The target, a DUF3558 domain-containing protein from Actinophytocola, had this sequence: MTAAVLGVATLGALVACDSATEGQPKPTETGSQSSETSSEPTTSESEEPEYSLARLCELLSSDEAEELGGSAEGEKGNSLRDGHAICTWENETSLMVGFQEGVTTANVDTGPSITNTPTEIDGLPAVQSLNTDTVVSCDVLVDLPSGRLVHATAGVLSAGEGKYDPCEVANQMANLIIPRVKDQ

The starting minibinder, 94 residues long, had this one: MPKITVRHEDVFGKELPLKVKLPLADPRDRNVELAIRAREVELDGKKKLRYLVFVLTDVQSNPFQEVVVSDLNPKEVRVKMLVYGVPVEIIVRR

Structure prediction before any mutation:
């Protein structure tokens, strides 16, 4: 049963540009919102940093993500555990970066298929956590001086099997990302 | 064996959290949190559907199981896995 959509109303809004009233609204900043912008912006502008934990999907370029087996563009998301922001690049690998407060590398998971190895990334304390029970994946967890924990995850998906070592990928991610956000 | 049926519309393009109680003989029953999502992906120039299951822990959310299908509109996809030695199945239906 084909419902014919009858022809679109062609009512163009008539713009009655009538100068019957010269009410040109004056964009007067009334209300004296003279909030003084006066304060002394004394200095050099504080530009937004090139990289930020507030912009996780910019922490890897498209080329960097693709070289690690991920998608060219990251996808923003939130952890189902606590809602903290994450970014995912998914293709032949599943790459993920996020950060948390209130936890450290001491909170790393343990289990019979998990191998945790203390390490360092850019001079910071880190843990490499390899999981071999399922989709083979590796996390690199890094304690920032601010007290934030950054986690970089690489999982090898079926399309990437035999092409990637998940811990090498996760360490490469961390070595790219951590210097970019180390002071945050 | 726990079997969980979910609708495709609840997992496509979004993550669906699932709480599963594992029927273990150990008196320490386990309550496991999983997340499942499906998305369209392009692999080797072909569009496919990828279903991923994650196990959610305090600081880590690793992919746990993957199923890839070439049918972009399947009526049913079954995702089977072992979780701590217990078979679990998630059935995704349209």
């Amino acid at each position: 049963m084909t419902a014919a959509v009858l022809g679109v109303a062609t009512l163009g809004a008539l713009v009655a540009c009538d100068s019957a009233t010269e009410g040109q609204p004056k964009p007067t900043e009334t209300g004296s919102q003279s909030s003084e912008t006066s304060s002394e912006p004394t200095t050099s502008e504080s530009e937004e940093p090139e990289y930020s934990l507030a912009r996780l999907c910019e922490l890897l370029s498209s080329d960097e993500a693709e070289e690690l087996g991920g998608s060219a563009e990251g996808e923003k998301g939130n952890s189902l555990r606590d809602g903290h922001a994450i970014c995912t690049w998914e293709n032949e690998t599943s790459l993920m970066v996020g950060f948390q407060e209130g936890v450290t590398t001491a909170n790393v998971d343990t289990g019979p298929s998990i191998t945790n190895t203390p390490t360092e990334i850019d001079g910071l304390p880190a843990v490499q956590s390899l999981n071999t029970d399922t989709v083979v994946s590796c996390d690199v967890l890094v304690d920032l001086p601010s007290g934030r924990l950054v986690h970089a995850t690489a999982g090898v998906l079926s399309a990437g099997e035999g092409k990637y070592d998940p811990c090498e990928v996760a360490n490469q991610m961390a070595n790219l990302i951590i210097p970019r956000v180390k002071d945050q | 064996m726990p079997k969980i049926t979910v609708r495709h519309e609840d997992v496509f393009g979004k993550e669906l959290p699932l709480k599963v109680k594992l029927p273990l003989a150990d008196p320490r029953d386990r309550n496991v949190e999983l997340a499942i999502r499906a998305r369209e992906v392009e692999l080797d120039g072909k569009k496919k559907l990828r279903y991923l299951v994650f196990v959610l822990t305090d600081v880590q959310s690793n992919p746990f199981q993957e199923v890839v299908v070439s049918d972009l509109n399947p009526k049913e996809v079954r995702v089977k896995m072992l979780v701590y030695g217990v078979p679990v199945e998630i059935i995704v239906r349209r």

The site spread across the target's strands and neighboring loops and helices. It mixed charged residues, including Glu75, Arg81, Glu90, Asp109 and Asp139, with nonpolar ones such as Leu80, Val135 and Leu157. The binder met it with several strands and a loop running from Thr57 to Gln60.

All structures and binding changes described here were computed, not measured. Each design was made from the incumbent, the best design up to that point, and compared with it.

The first design changed binder Arg50 to Met. From the fourth strand, the arginine had formed a salt bridge with target Glu90, hydrogen-bonded to the backbone of Asn91 and rested against Leu157. Predicted affinity for the target worsened sharply. Methionine kept only the Leu157 contact, which suggested that a nonpolar chain could replace arginine's stem but not its charged tip. The starting design remained the incumbent.

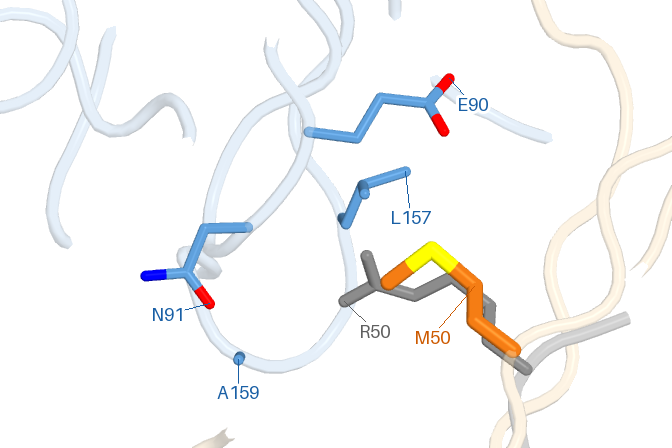
Binder Arg50 to Met, with the old side chain in gray, the new one in orange, and target Glu90, Asn91, Leu157 and Ala159 in blue. In every panel, a dashed line is a polar contact in that particular model; the discussion ignores those that don't recur across predictions.

Next, binder Ser61 went to Arg in the fifth strand, where the serine had only grazed target Met96. The model rated this binder as likely to be much tighter than the incumbent. Arginine lay against target Ile86 and Met96 without forming a salt bridge, so its advantage probably came from a long side chain covering nonpolar surface that serine could hardly reach. Arg61 was carried forward.

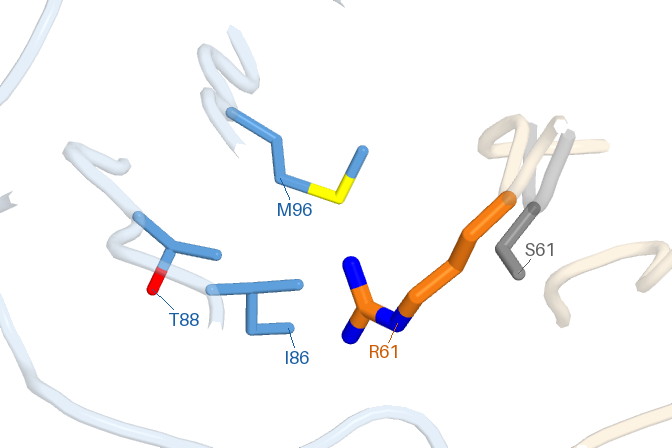
Binder Ser61 to Arg, beside target Ile86, Thr88 and Met96.

In the same strand, binder Pro63 to Asp replaced a ring that sat against target Ser94, Val135 and Ser137. The substitution seemed to diminish predicted affinity greatly. Aspartate traded those contacts for a hydrogen bond to target Asn131, and binder Asn62 lost its hydrogen bonds to target Ser137 and Asp139. Proline may have both fitted the surface and held its neighbor in position.

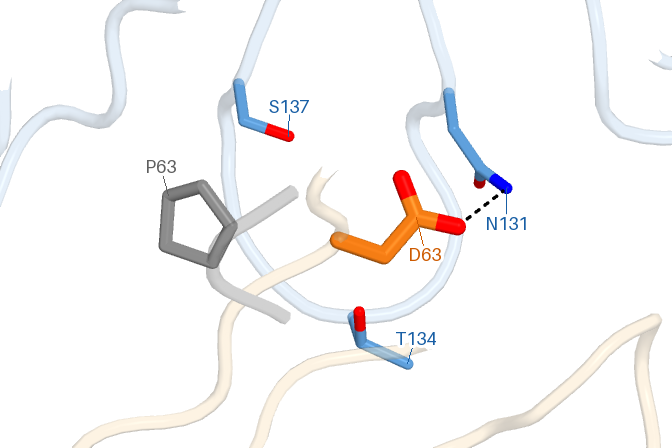
Binder Pro63 to Asp near target Asn131, Thr134 and Ser137, with the old binder laid onto the new pose.

Binder Gln60 to Tyr altered a loop residue that hydrogen-bonded to target Ser129, Asp139 and the backbone of Asp109. As far as modelled binding went, this was highly detrimental. The ring pressed against target Asp139, Leu141 and His151 but reproduced none of the hydrogen bonds. Added bulk apparently could not compensate for leaving those polar groups without their partner.

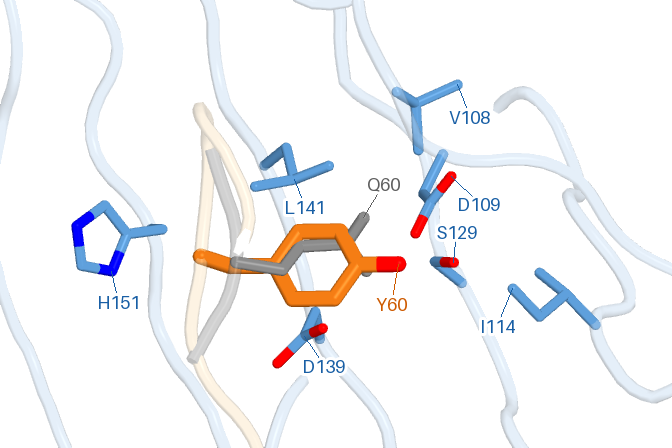
Binder Gln60 to Tyr, among target Asp109, Ser129, Asp139, Leu141 and His151.

Binder Glu66 to Ser shortened a fifth-strand residue that touched target Leu157 and hydrogen-bonded to the side chain and backbone of Ser158. Computed affinity fell steeply. Serine still met Leu157 but lost its hold on Ser158, probably because it was too short to span the gap.

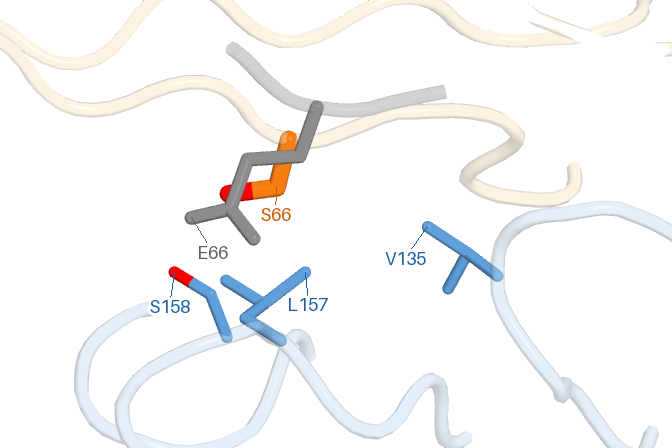
Binder Glu66 to Ser, with target Val135, Leu157 and Ser158.

One design combined binder Arg39 to His, Arg50 to Tyr and Arg61 to Leu. Arg39 had paired with target Glu75, Arg50 had engaged Glu90, Asn91 and Leu157, and Arg61 had covered Ile86 and Met96. The binder was predicted to be far looser than the incumbent. It could not be placed reliably on the target, so its new contacts were unknown. Losing positive charge opposite the glutamates was a plausible cause, but no single substitution could be blamed.

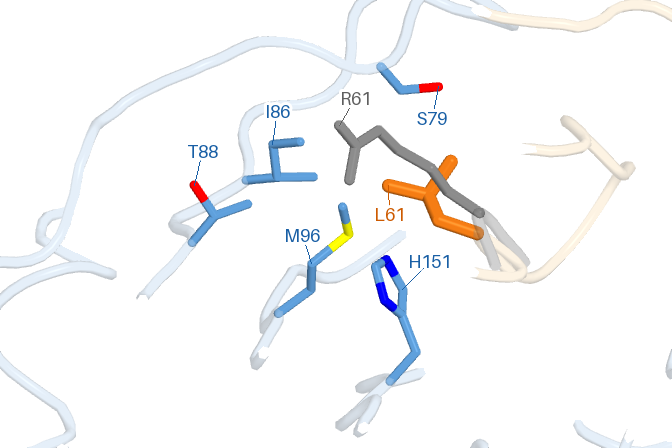
Binder Arg61 to Leu, with target Ile86, Thr88, Met96 and His151.

On the third strand, binder Val41 went to Arg, replacing a side chain that just brushed target Glu90. This appeared to diminish affinity in the model. The arginine formed salt bridges with target Glu75 and Glu90, but elsewhere binder Gln60 lost its hydrogen bonds to target Ser129 and the Asp109 backbone. The new pairing may have pulled the binder away from more valuable contacts.

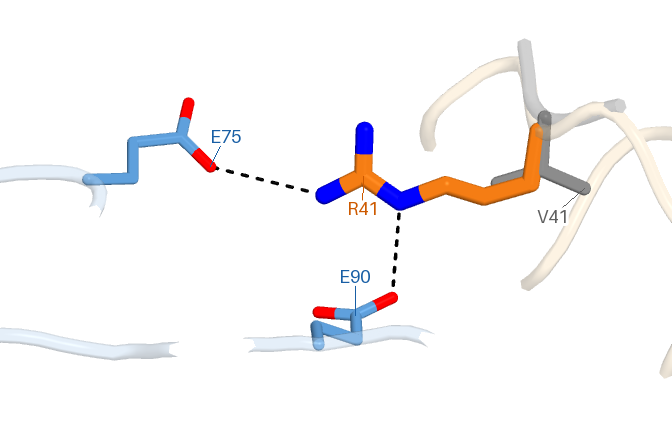
Binder Val41 to Arg, opposite target Glu75 and Glu90.

Binder Leu82 to Phe enlarged a sixth-strand residue in marginal contact with target Asp133 and Thr134. For predicted binding, the substitution was about neutral. Phenylalanine merely skimmed Asp133, so the larger ring seemed to find little extra surface to cover. The incumbent kept its leucine.

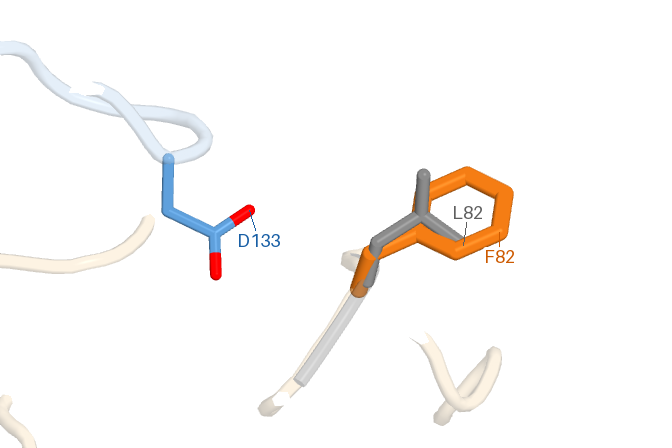
Binder Leu82 to Phe, next to target Asp133.

Binder Pro17 to Ile changed a second-strand residue that leaned on target Leu80. Expected affinity was maintained. Isoleucine made the same contact, suggesting that either nonpolar side chain could serve. Contacts gained elsewhere, including a salt bridge from binder Arg30 to target Asp109, brought no clear benefit, and the substitution was not kept.

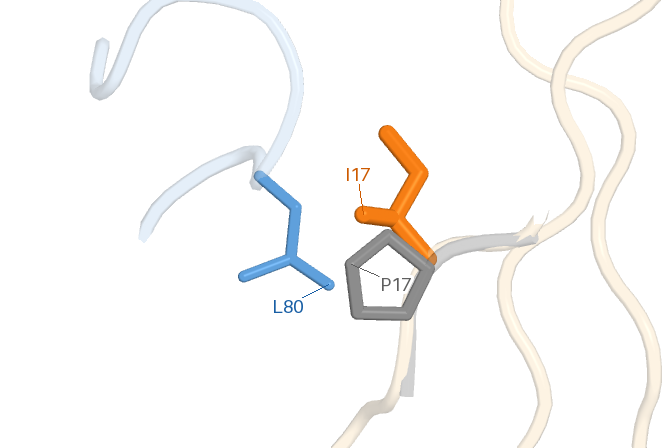
Binder Pro17 to Ile, beside target Leu80.

In the binder's contact loop, Asp58 went to Tyr. The aspartate had formed a salt bridge with target Arg81 while its backbone hydrogen-bonded to target Gln100. The prediction was for a looser binder than the incumbent. Tyrosine preserved the backbone bond and reached target Val103, but the salt bridge vanished and binder Leu56 also let go of Arg81. The negative charge probably helped hold that arginine against the binder.

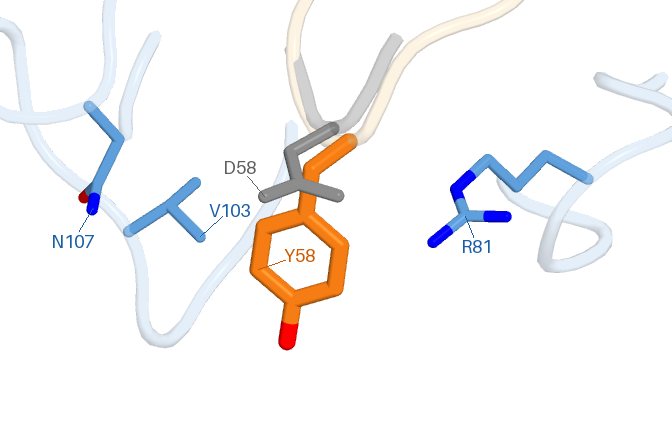
Binder Asp58 to Tyr, with target Arg81, Val103 and Asn107.

Binder Phe64 to Ala trimmed a fifth-strand residue that lay against target Asp133 and bonded backbone to backbone with Val135. The substitution seemed to enhance predicted affinity. Alanine retained the backbone bond, binder Leu82 settled against target Asp133, and binder Arg30 engaged target Asp109 and Thr110. Removing a bulky ring from beside a carboxylate may have let the surrounding surfaces fit better. Ala64 joined Arg61 in the new incumbent.

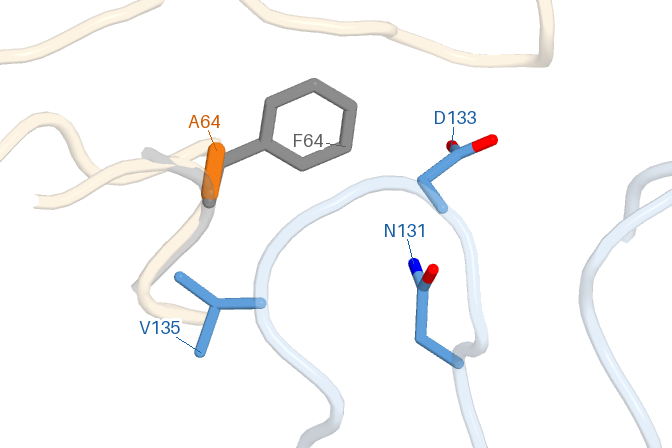
Binder Phe64 to Ala, near target Asn131, Asp133 and Val135.

Binder Val55 to Arg lengthened a fourth-strand residue that had made no lasting contact with the target. As far as computed binding went, it was neutral. Arg55 formed a salt bridge with target Asp109, while binder Arg30 lost its links to Asp109 and Thr110. One arginine had apparently just taken over from another, and the incumbent stood.

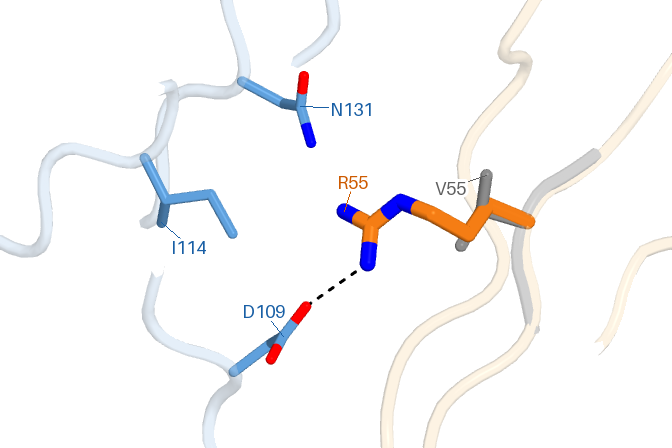
Binder Val55 to Arg, with target Asp109, Ile114 and Asn131.

Another design joined binder Asp58 to Lys, Gln60 to Arg and Leu82 to Arg. On the target, Asp58 had paired with Arg81, Gln60 had bonded to Asp109, Ser129 and Asp139, and Leu82 had contacted Asp133 and Thr134. Predicted affinity worsened. Arg60 formed salt bridges with target Asp109 and Asp139 and kept the Ser129 bond, but Lys58 lost the Arg81 pairing and Arg82 scarcely reached the target. Placing lysine near a target arginine may have outweighed the gains, although the effects could not be separated.

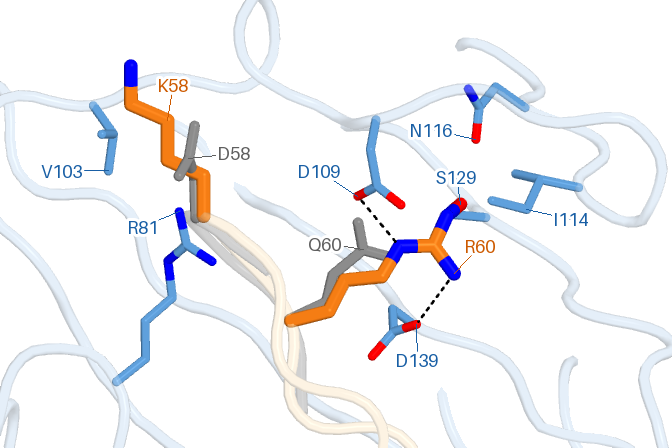
Binder Gln60 to Arg and Asp58 to Lys, with target Arg81, Val103, Asp109, Ser129 and Asp139.

Binder Glu33 to Gln, Arg37 to Pro and Arg39 to Pro came together on the third strand. The old residues had formed salt bridges with target Arg81, Glu90 and Glu75, respectively. The combination appeared to reduce modelled affinity severely, and no dependable arrangement of the complex emerged. Besides the lost charges, the prolines may have distorted the strand, since proline lacks the backbone hydrogen used in sheet pairing.

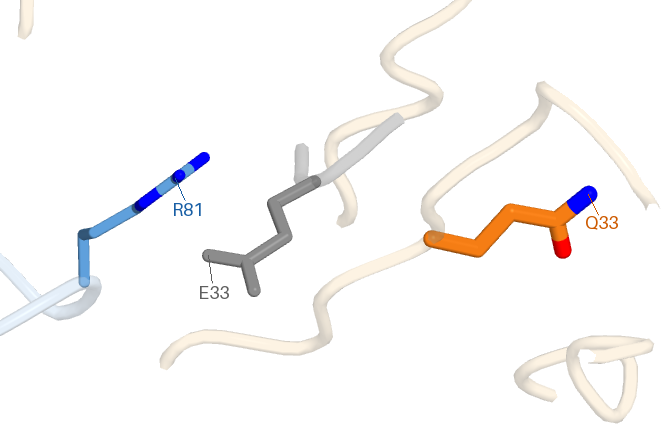
Binder Glu33 to Gln beside target Arg81, with the variant laid onto the earlier design's pose.

Binder Leu56 to Trp enlarged a fourth-strand residue that nestled against target Leu80 and Arg81 and bonded to the latter through its own backbone. For expected binding, the change was detrimental. Tryptophan still touched both and extended to target Ser79, but the backbone bond disappeared, as did the contact between binder Glu15 and target Leu80. The indole was probably too large for a spot that leucine already fitted.

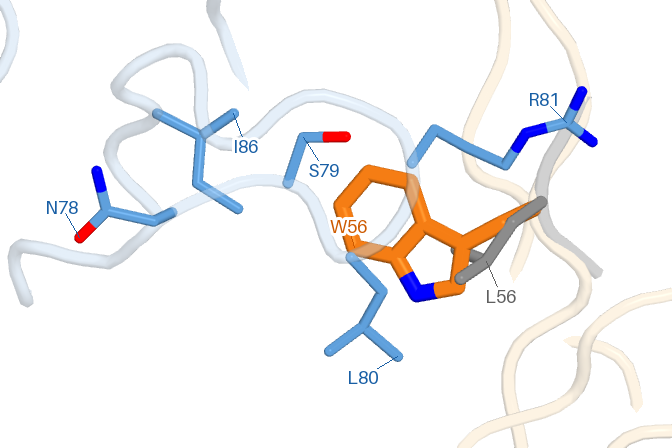
Binder Leu56 to Trp, with target Ser79, Leu80 and Arg81.

Binder Arg37 to Lys, Gln60 to Asn and Leu82 to Thr were tried as a set. Arg37 had paired with target Glu90, Gln60 had bonded to target Asp109, Ser129 and Asp139, and Leu82 had met target Asp133 and Thr134. The binder was computed to be much looser than the incumbent. Lys37 kept its salt bridge and Thr82 added hydrogen bonds, but binder Arg50 lost its bridge to Glu90. Asn60 bonded to target Asp139 and Thr153, giving up Asp109 and Ser129. Shorter side chains may have upset these polar networks despite similar chemistry, though no substitution was tested alone.

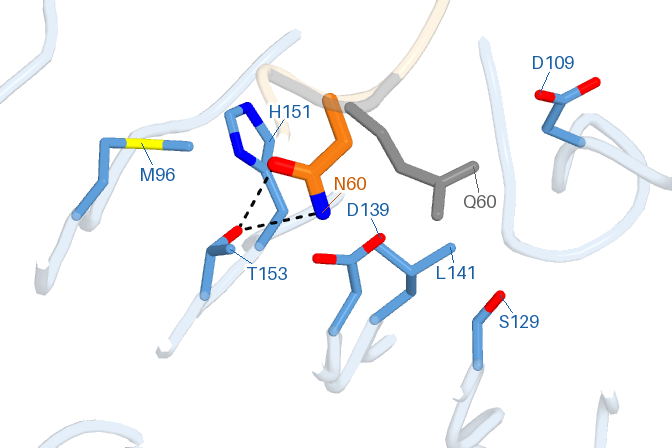
Binder Gln60 to Asn, among target Asp109, Ser129, Asp139 and Thr153.

Binder Asp29 to Tyr, in a loop, was combined with Val55 to Arg and Gln65 to Gly. Neither Asp29 nor Val55 had touched the target consistently, while Gln65, in the fifth strand, had rested on target Thr134. Together they seemed to enhance predicted affinity, and all three were kept. Tyr29 lay along target Thr110, Gly111 and Pro112, hydrogen-bonding to the threonine's side chain and backbone. Arg55 formed salt bridges with target Asp109 and Asp133 and a hydrogen bond to Asn131, while Gly65 only grazed target Val135. Since Arg55 alone had been neutral, the gain probably required at least one of its companions, whose separate contributions remained unknown.

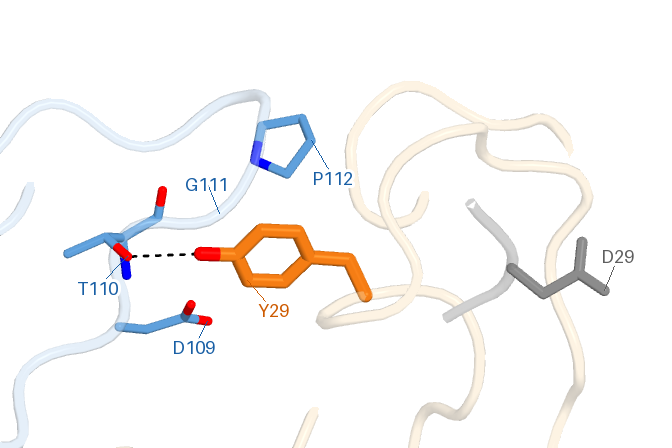
Binder Asp29 to Tyr near target Asp109, Thr110, Gly111 and Pro112, with the old binder laid onto the new pose.

That design was the best overall, with predicted binding far stronger than that of the start. It carried Asp29 to Tyr, Val55 to Arg, Ser61 to Arg, Phe64 to Ala and Gln65 to Gly.

Its sequence was: MPKITVRHEDVFGKELPLKVKLPLADPRYRNVELAIRAREVELDGKKKLRYLVFRLTDVQRNPAGEVVVSDLNPKEVRVKMLVYGVPVEIIVRR

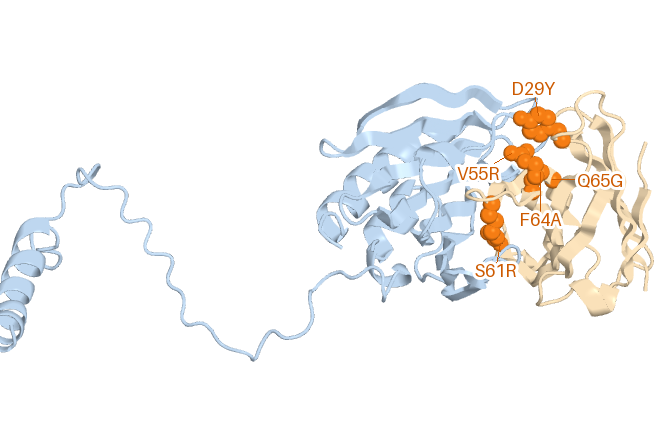
The whole final complex, with the target in pale blue, the binder in pale orange and the side chains that differ from the start as orange spheres.

The predictions favored a binder that matched this target's charges locally: arginines at binder positions 37, 39 and 50 facing target Glu75 and Glu90, and acidic residues at binder positions 33 and 58 facing target Arg81. Of these, Arg50 and Asp58 were supported by single substitutions. The predictions also favored polar side chains with enough reach, namely binder Gln60 for target Asp109, Ser129 and Asp139, and binder Glu66 for target Ser158.

For shape, the preferred binder had a long side chain at 61 to cover target Ile86 and Met96, proline at 63, leucine at 56 and a small residue at 64, where the backbone made the contact. Binder Tyr29, Arg55 and Gly65 were favored as a group, while positions 17 and 82 tolerated the nonpolar swaps tried. The predictions argued against large aromatic rings at binder positions 56, 58 and 60, against stripping charges from the third strand while adding prolines, and against new salt bridges that came at the expense of the hydrogen bonds made by Gln60.